How do you cover a greasy patch of protein when its rim is studded with charges? That is the problem posed by our target, an ABM domain-containing protein. The site offers aromatic and aliphatic side chains from helices and strands, with acidic and basic groups close by, and a binder has to accommodate both.

Here is the target, which may be one domain of the full protein: MIAVLFEAFPAEGKWDEYLDIAAELRPELSKLPGFIAIERFQSLTNPKKVLSLSFWQDESAISQWRAMEKHRIAQKQGRESVFEHYRLRVASVLRDYGMTEREQAPLDSQVIHNEQH

And here is our starting design, a minibinder of three helices: SALFAIIMMVFFPFLIALADARERRRRGGSSSEEEKVLKIFERVYKKLKKRAEKEGGASLRLLREKRRRMRELASQ

Backbone model:
Amino acid sequence: MIAVLFEAFPAEGKWDEYLDIAAELRPELSKLPGFIAIERFQSLTNPKKVLSLSFWQDESAISQWRAMEKHRIAQKQGRESVFEHYRLRVASVLRDYGMTEREQAPLDSQVIHNEQH
Amino acid sequence: SALFAIIMMVFFPFLIALADARERRRRGGSSSEEEKVLKIFERVYKKLKKRAEKEGGASLRLLREKRRRMRELASQ
């Protein structure tokens, strides 16, 4: 499973437009093969920052495509200095567990949790 | 702009999905997944195009470039 972390700074006064576009596109993104989930977060300490967090089933080819696209994006000029900055991270999810989803929890945490039930 | 940021964020999922669909095809899967990714991309492109035409400038150029890139990748 791959996690994609996209940080961006939508222009001030454009939050409603950002949310409207995101809502319009979510049904289409959810149809993509390998799509798991996406959610967007606003930073509490910097309310101008949005994090888009998404999860995907496959991982191996992604880093090659991302490196090529990142290089091409970095060559763009001028207009990015006028727009808000962005940053993209791609991560492999090593473990995925919660309070009820315990299969991937660490072994000692699984034992402690079961004894408390 | 908000639109420029969205185009950047949205294009990346399509690169992921296309790359993964190609990898599955190379492992003996169907080409129908690649076609589905491109079909979904065209629907998203049409929705974003309306907004990009009103804004113009960098957002419209970015959107057209990303569509061209997707078509180039699909033809390989």

All the structures and effects here are computed, so each verdict comes from a model of the complex and none from an assay. Every trial makes replacements in the binder, working from the best design so far, which we'll call the template.

We begin with Ser1 to Trp, Arg24 to Asn and Arg69 to Tyr together. Predicted affinity turns out far lower. In the template, Ser1 has no stable partner, Arg24 forms a salt bridge with the target's Asp58, and Arg69 sits near the target's like-charged Arg72. The variant cannot be placed on the target reliably, so we have no new contacts to read and cannot single out a culprit.

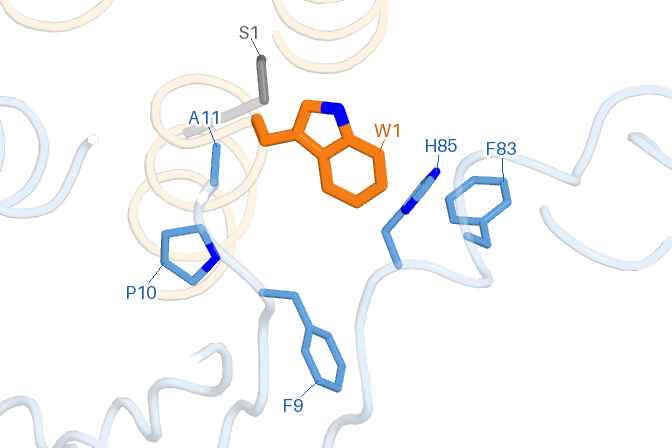
Ser1 to Trp near the target's Phe9, Pro10 and Phe83, with the old side chain gray, the new one orange and target residues blue. Each close-up shows one of several predicted models, with close polar atoms joined by dashes; the description keeps to bonds found in a majority of the models.

Next is Arg43 to Tyr, in the second helix. What this does to predicted binding is reduce it. The arginine lies against the target's Glu28 and pairs with its charge, despite the target's Lys31 nearby. Tyrosine keeps the packing but cannot make the salt bridge, which is probably worth more than relief from that lysine.

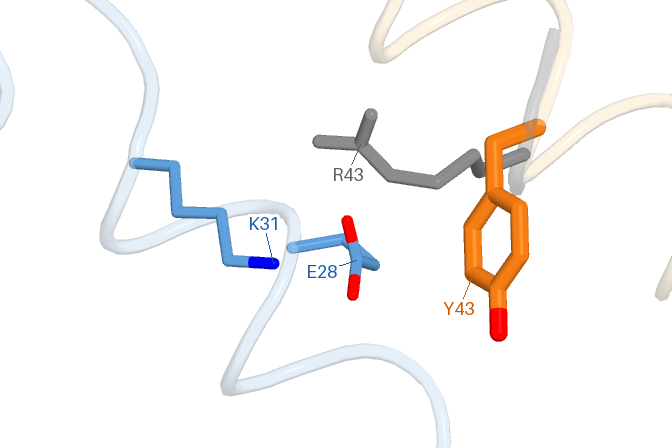
Arg43 to Tyr, with the target's Glu28 and Lys31.

Leu62 to Ile, in the third helix, leaves the modelled binder about as sticky toward the target as before. Neither isomer touches the target consistently, so moving a methyl branch here has little to act on.

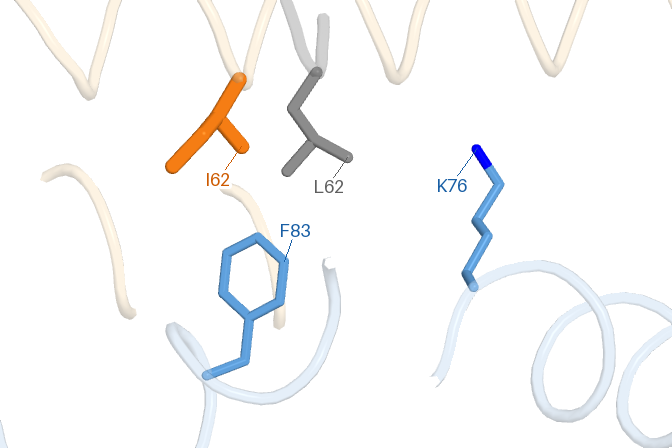
Leu62 to Ile, with the target's Lys76 and Phe83.

With Phe14 to Leu, in the first helix, the target is predicted to be engaged worse than by the template. The ring spans the target's Leu29 and Leu32, while leucine reaches only Leu32. Both side chains are hydrophobic, so the likely lesson concerns size. We still have our starting template.

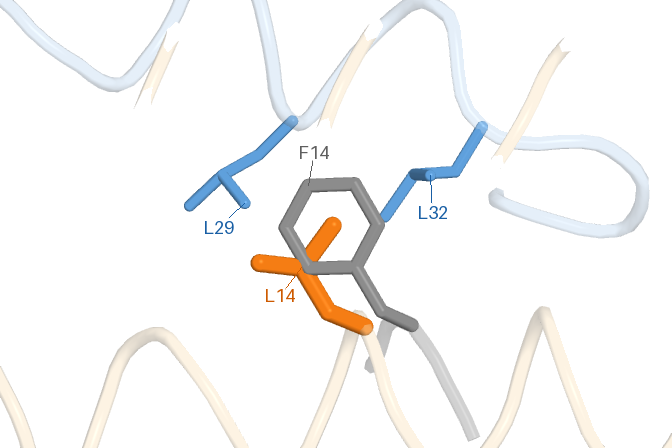
Phe14 to Leu, with the target's Leu29 and Leu32.

Computed affinity following Arg61 to Thr is essentially unchanged. This third-helix position has no lasting target contact with either residue, and its positive charge seems dispensable.

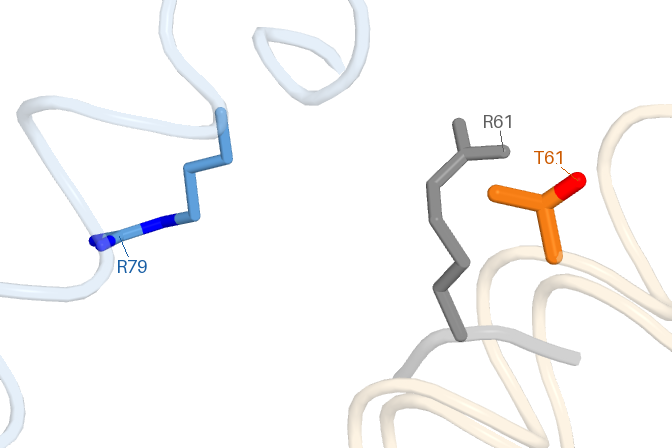
Arg61 to Thr, with the target's Arg79.

Now take Pro13 to Met, in the middle of the first helix. The model says it improves binding. Proline touches only the target's Trp56, whereas methionine keeps that contact and extends to Leu29, Phe35 and Ile38. A long, flexible, nonpolar chain plausibly fills a hollow that proline leaves open, and it also restores a backbone NH to the helix. This becomes the template.

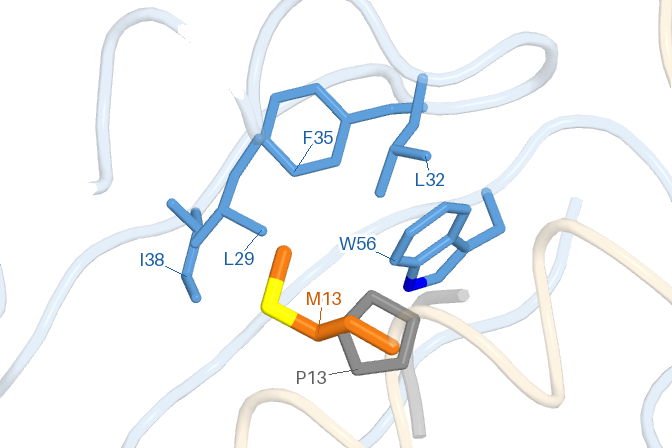
Pro13 to Met, with the target's Leu29, Phe35, Ile38 and Trp56.

One turn along, Ile16 to Leu makes the binder no more or less sticky in the prediction. Both residues rest on the target's Val4 and Trp56, and leucine exchanges the target's Ala61 for Trp65. It looks like an even trade of nonpolar surface, and we keep isoleucine.

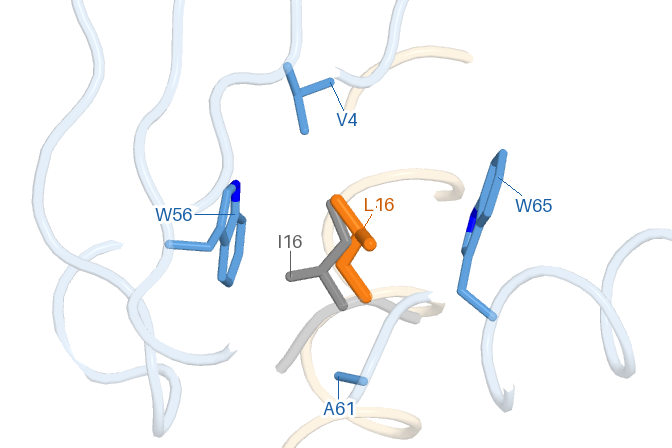
Ile16 to Leu, with the target's Val4, Trp56, Ala61 and Trp65.

With Ile6 to Val, we expect the target to be held about as well as by the template. The shorter side chain loses the target's Ala22 but still meets Tyr18 and Ile21, which apparently suffices. The template stays.

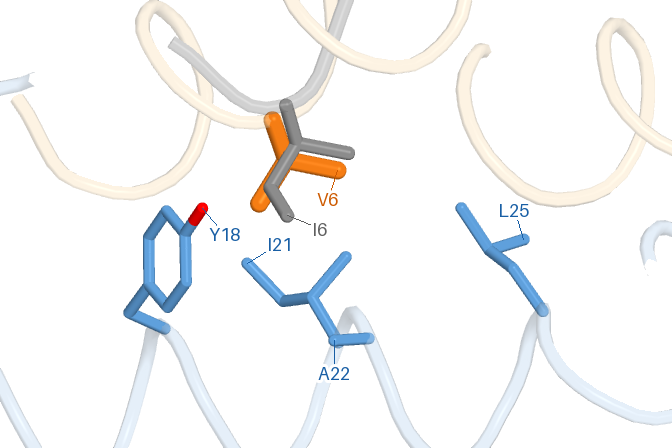
Ile6 to Val, with the target's Tyr18, Ile21 and Ala22.

Predicted affinity after Met8 to Pro comes out higher. Methionine lies against the target's Phe6 and Tyr86, and proline keeps both while adding Glu84. Nearby, the binder's Phe12 shifts from those two aromatics toward the target's Val4 and Val90. Proline usually disturbs a helix, but here its compact ring may let the first helix seat more closely. We carry Pro8 forward alongside Met13.

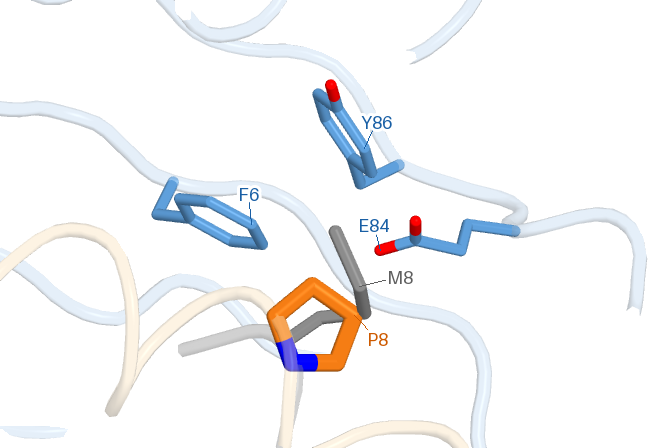
Met8 to Pro, with the target's Phe6, Glu84 and Tyr86.

What Ile16 to Gln does to computed binding is essentially nothing. Glutamine still leans on the target's Trp56 and swaps Ala61 for the target's Ile62. Its methylene groups may provide enough packing, since this position accepts a polar residue as readily as it accepted leucine. Isoleucine remains.

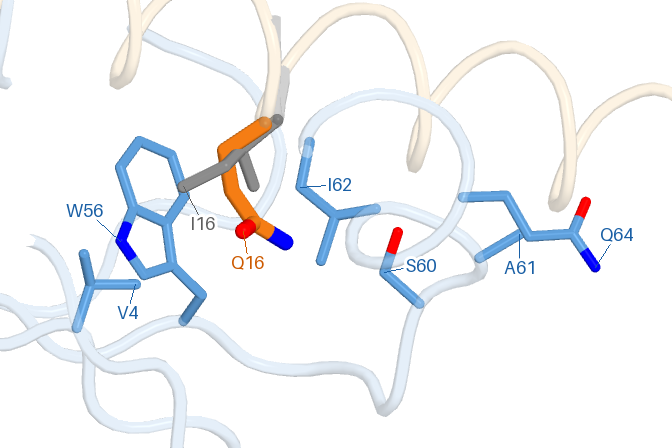
Ile16 to Gln, with the target's Trp56, Ala61 and Ile62.

Next door, Leu15 to Phe leaves the binder's predicted grip much as it was. Either side chain touches just the target's Met68. The larger ring finds no further partner, and the template is retained.

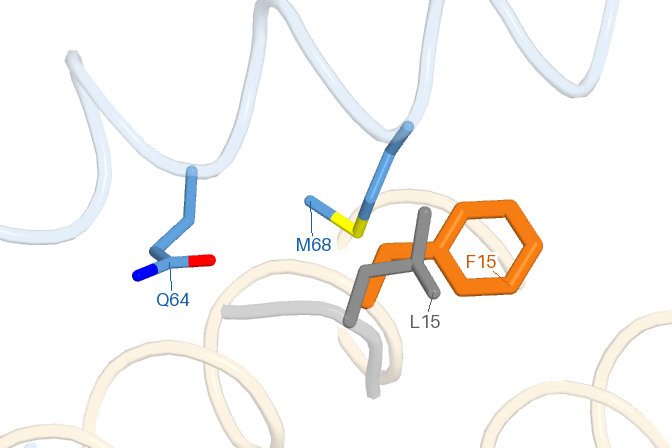
Leu15 to Phe, with the target's Gln64 and Met68.

With Pro8 to Arg, the modelled binder engages the target worse than the template does. Arginine makes a salt bridge with the target's Glu80, hydrogen-bonds to the backbone of Glu84, and lies against Val82 and Tyr86. That sounds attractive, but it gives up the target's Phe6, which both methionine and proline touch. Exposed polar contacts probably cannot repay the loss of that nonpolar fit, so Pro8 stays.

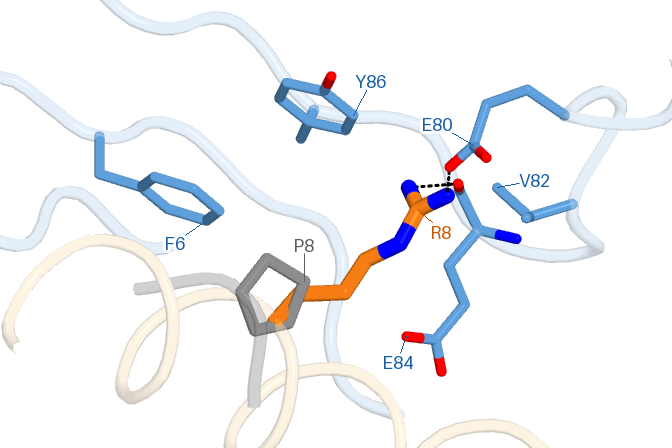
Pro8 to Arg, with the target's Phe6, Glu80, Glu84 and Tyr86.

Now we combine Met9 to Glu, Arg51 to His and Lys66 to Met. Predicted affinity ends up about level with the template's. Like methionine, Glu9 touches the target's Phe6 and Ser52. It loses Ile38, but hydrogen-bonds to Tyr18 and Ser52 and pairs with Arg40. His51 stays on the target's Ile21, with a hydrogen bond to Glu24 where arginine had a salt bridge. Met66 forfeits the lysine's salt bridge to the target's Glu84. Gains and losses may cancel, and the set is not kept.

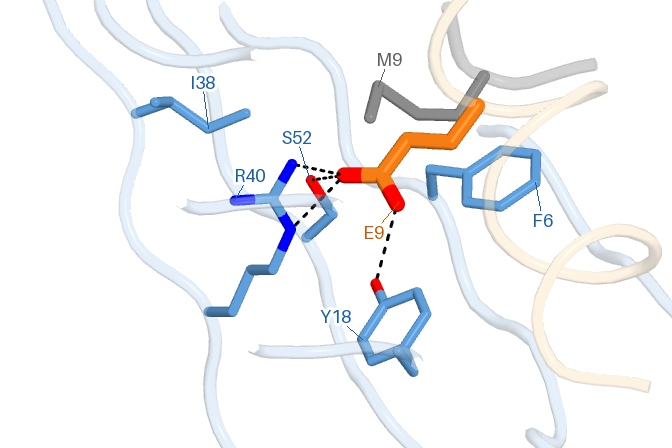
Met9 to Glu, with the target's Phe6, Tyr18, Arg40 and Ser52.

Another trial brings together Phe4 to His, Met13 to Trp and Arg24 to Trp. The computed effect is a large drop in binding. Phe4 covers the target's Val82, Phe83 and Glu84, and histidine holds on to none of them. Trp13 retains the target's Leu29, Ile38 and Trp56 but misses Phe35, perhaps because a rigid ring fits less well. Trp24 abandons the salt bridge with the target's Asp58. Any of these could contribute, and we cannot divide the blame.

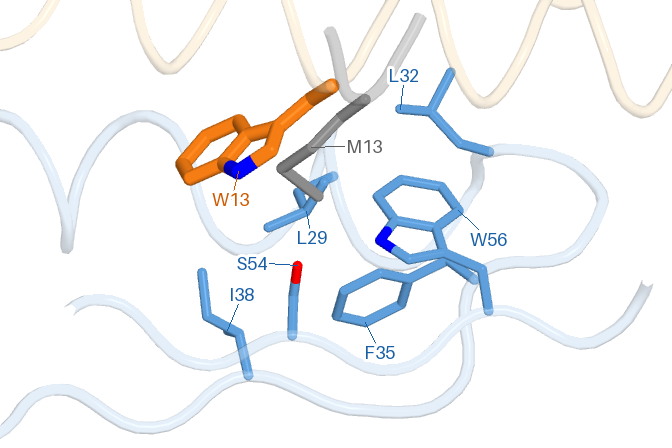
Met13 to Trp, with the target's Leu29, Phe35, Ile38 and Trp56.

Met9 to Val, on its own, renders the binder about equally sticky in the model. Valine keeps the target's Phe6 and lets go of Ile38 and Ser52. So methionine's extra reach seems to add little, though with no gain the template stands.

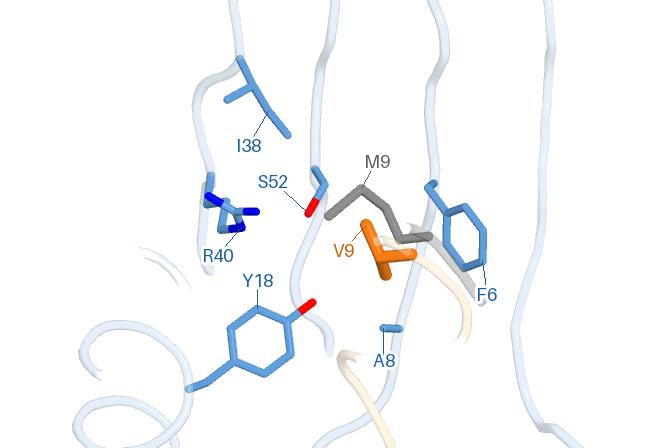
Met9 to Val, with the target's Phe6, Ile38 and Ser52.

With Glu23 to Asp, late in the first helix, the target should be engaged about as well as by the template. Glutamate only grazes the target's Ser60. Aspartate hydrogen-bonds to it and makes a backbone hydrogen bond with the target's Gln64, but also brings its charge near Asp58. That repulsion may offset the new bonds, and we keep glutamate.

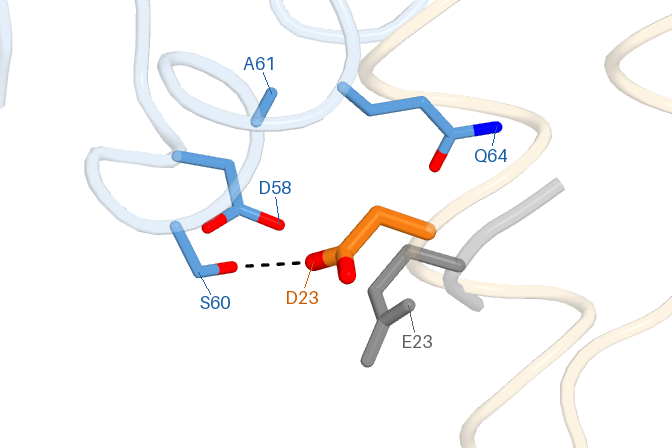
Glu23 to Asp, with the target's Asp58, Ser60 and Gln64.

Predicted affinity following Arg24 to Leu, Glu55 to Lys and Glu65 to Lys hardly moves. Both glutamates sit near target acids, and the lysines turn those encounters into salt bridges, Lys55 with Glu17 and Lys65 with Glu80 and Glu84. Against that, Leu24 loses the target's Asp58, and position 65 loses a hydrogen bond to the target's Gln75. These effects may balance, or surface charges bathed in water may count for little. None is carried forward.

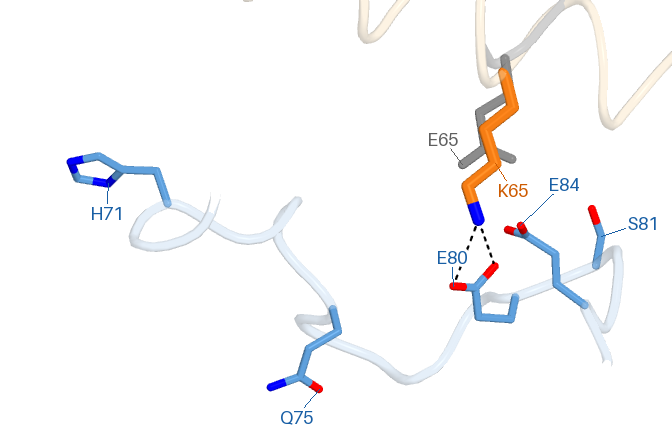
Glu65 to Lys, with the target's Gln75, Glu80 and Glu84.

Now consider Met9 to Glu, Asp20 to Gly and Arg51 to His. What this set does to predicted binding is improve it. Glu9 again bonds to the target's Tyr18, Ser52 and Arg40, and His51 again meets Ile21 and Glu24. The binder's Asp20 hydrogen-bonds to the target's Ser60 but presses against its like-charged Asp58. Glycine removes both interactions and merely brushes the surface.

Compare the earlier trial with Glu9 and His51, which came out level. This time we have Gly20 and we retain Lys66. Relieving the repulsion may help, or keeping the lysine's salt bridge may let a benefit from the shared pair show through. We cannot tell which, and all three replacements enter the template.

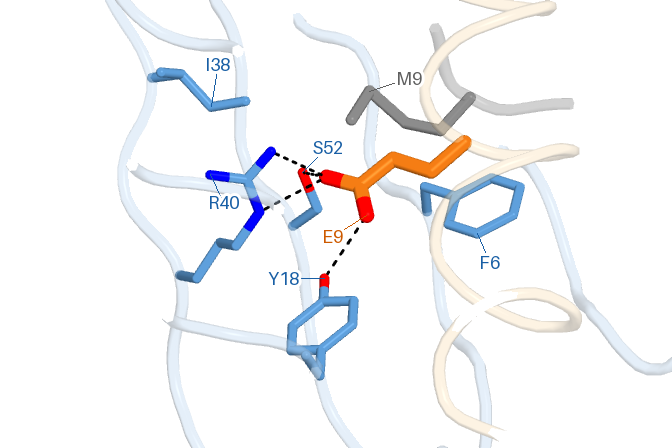
Met9 to Glu, with the target's Tyr18, Ile38, Arg40 and Ser52.

Arg68 to Glu, in the third helix, leaves the binder no more or less sticky by the model's estimate. It removes a positive charge near the target's Arg79, but glutamate forms no stable pair in return. That repulsion was probably slight, and the template is unchanged.

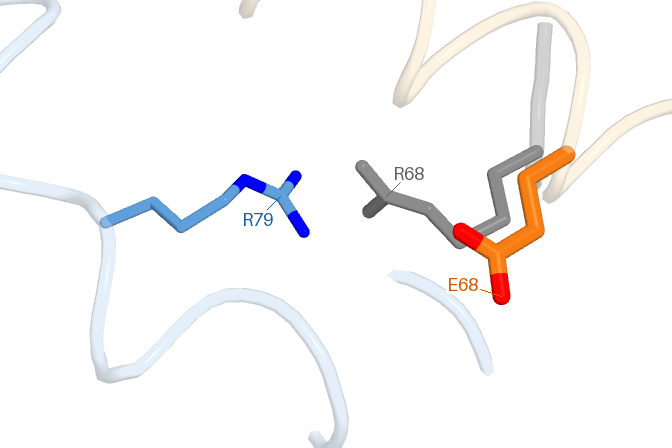
Arg68 to Glu, with the target's Arg79.

Our best design therefore carries Met8 to Pro, Met9 to Glu, Pro13 to Met, Asp20 to Gly and Arg51 to His. It is predicted to bind far better than the starting design, with a confidently modelled interface.

Here is its sequence: SALFAIIPEVFFMFLIALAGARERRRRGGSSSEEEKVLKIFERVYKKLKKHAEKEGGASLRLLREKRRRMRELASQ

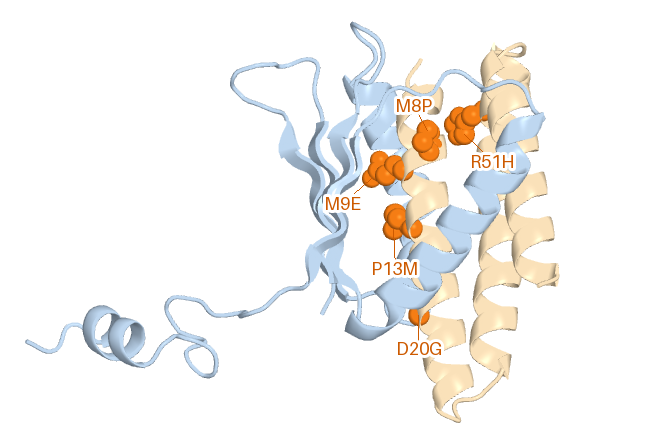
The whole final complex, with the target pale blue, the binder pale orange and side chains that differ from the start shown as orange spheres.

So what does this target want? The predictions favor a well-fitted nonpolar face on the binder's first helix. That means flexible methionine at 13 for the hollow around the target's Phe35 and Trp56, phenylalanine at 14 to span Leu29 and Leu32, and compact proline at 8 against Phe6 and Tyr86. The binder's Phe12 adds aromatic packing, though we never varied it, and positions 6, 15 and 16 allow some latitude.

Around that core, the predictions favor Arg43 opposite the target's Glu28. They also favor, as a group, Glu9 reaching the target's Arg40, Gly20 beside its Asp58 and His51 by its Glu24, with the binder's Lys66 left in place. What they advise against is shrinking Phe14, taking the charge off position 43, or trading the snug fit at position 8 for a long, charged side chain. On this surface, a new salt bridge does not by itself promise better predicted binding.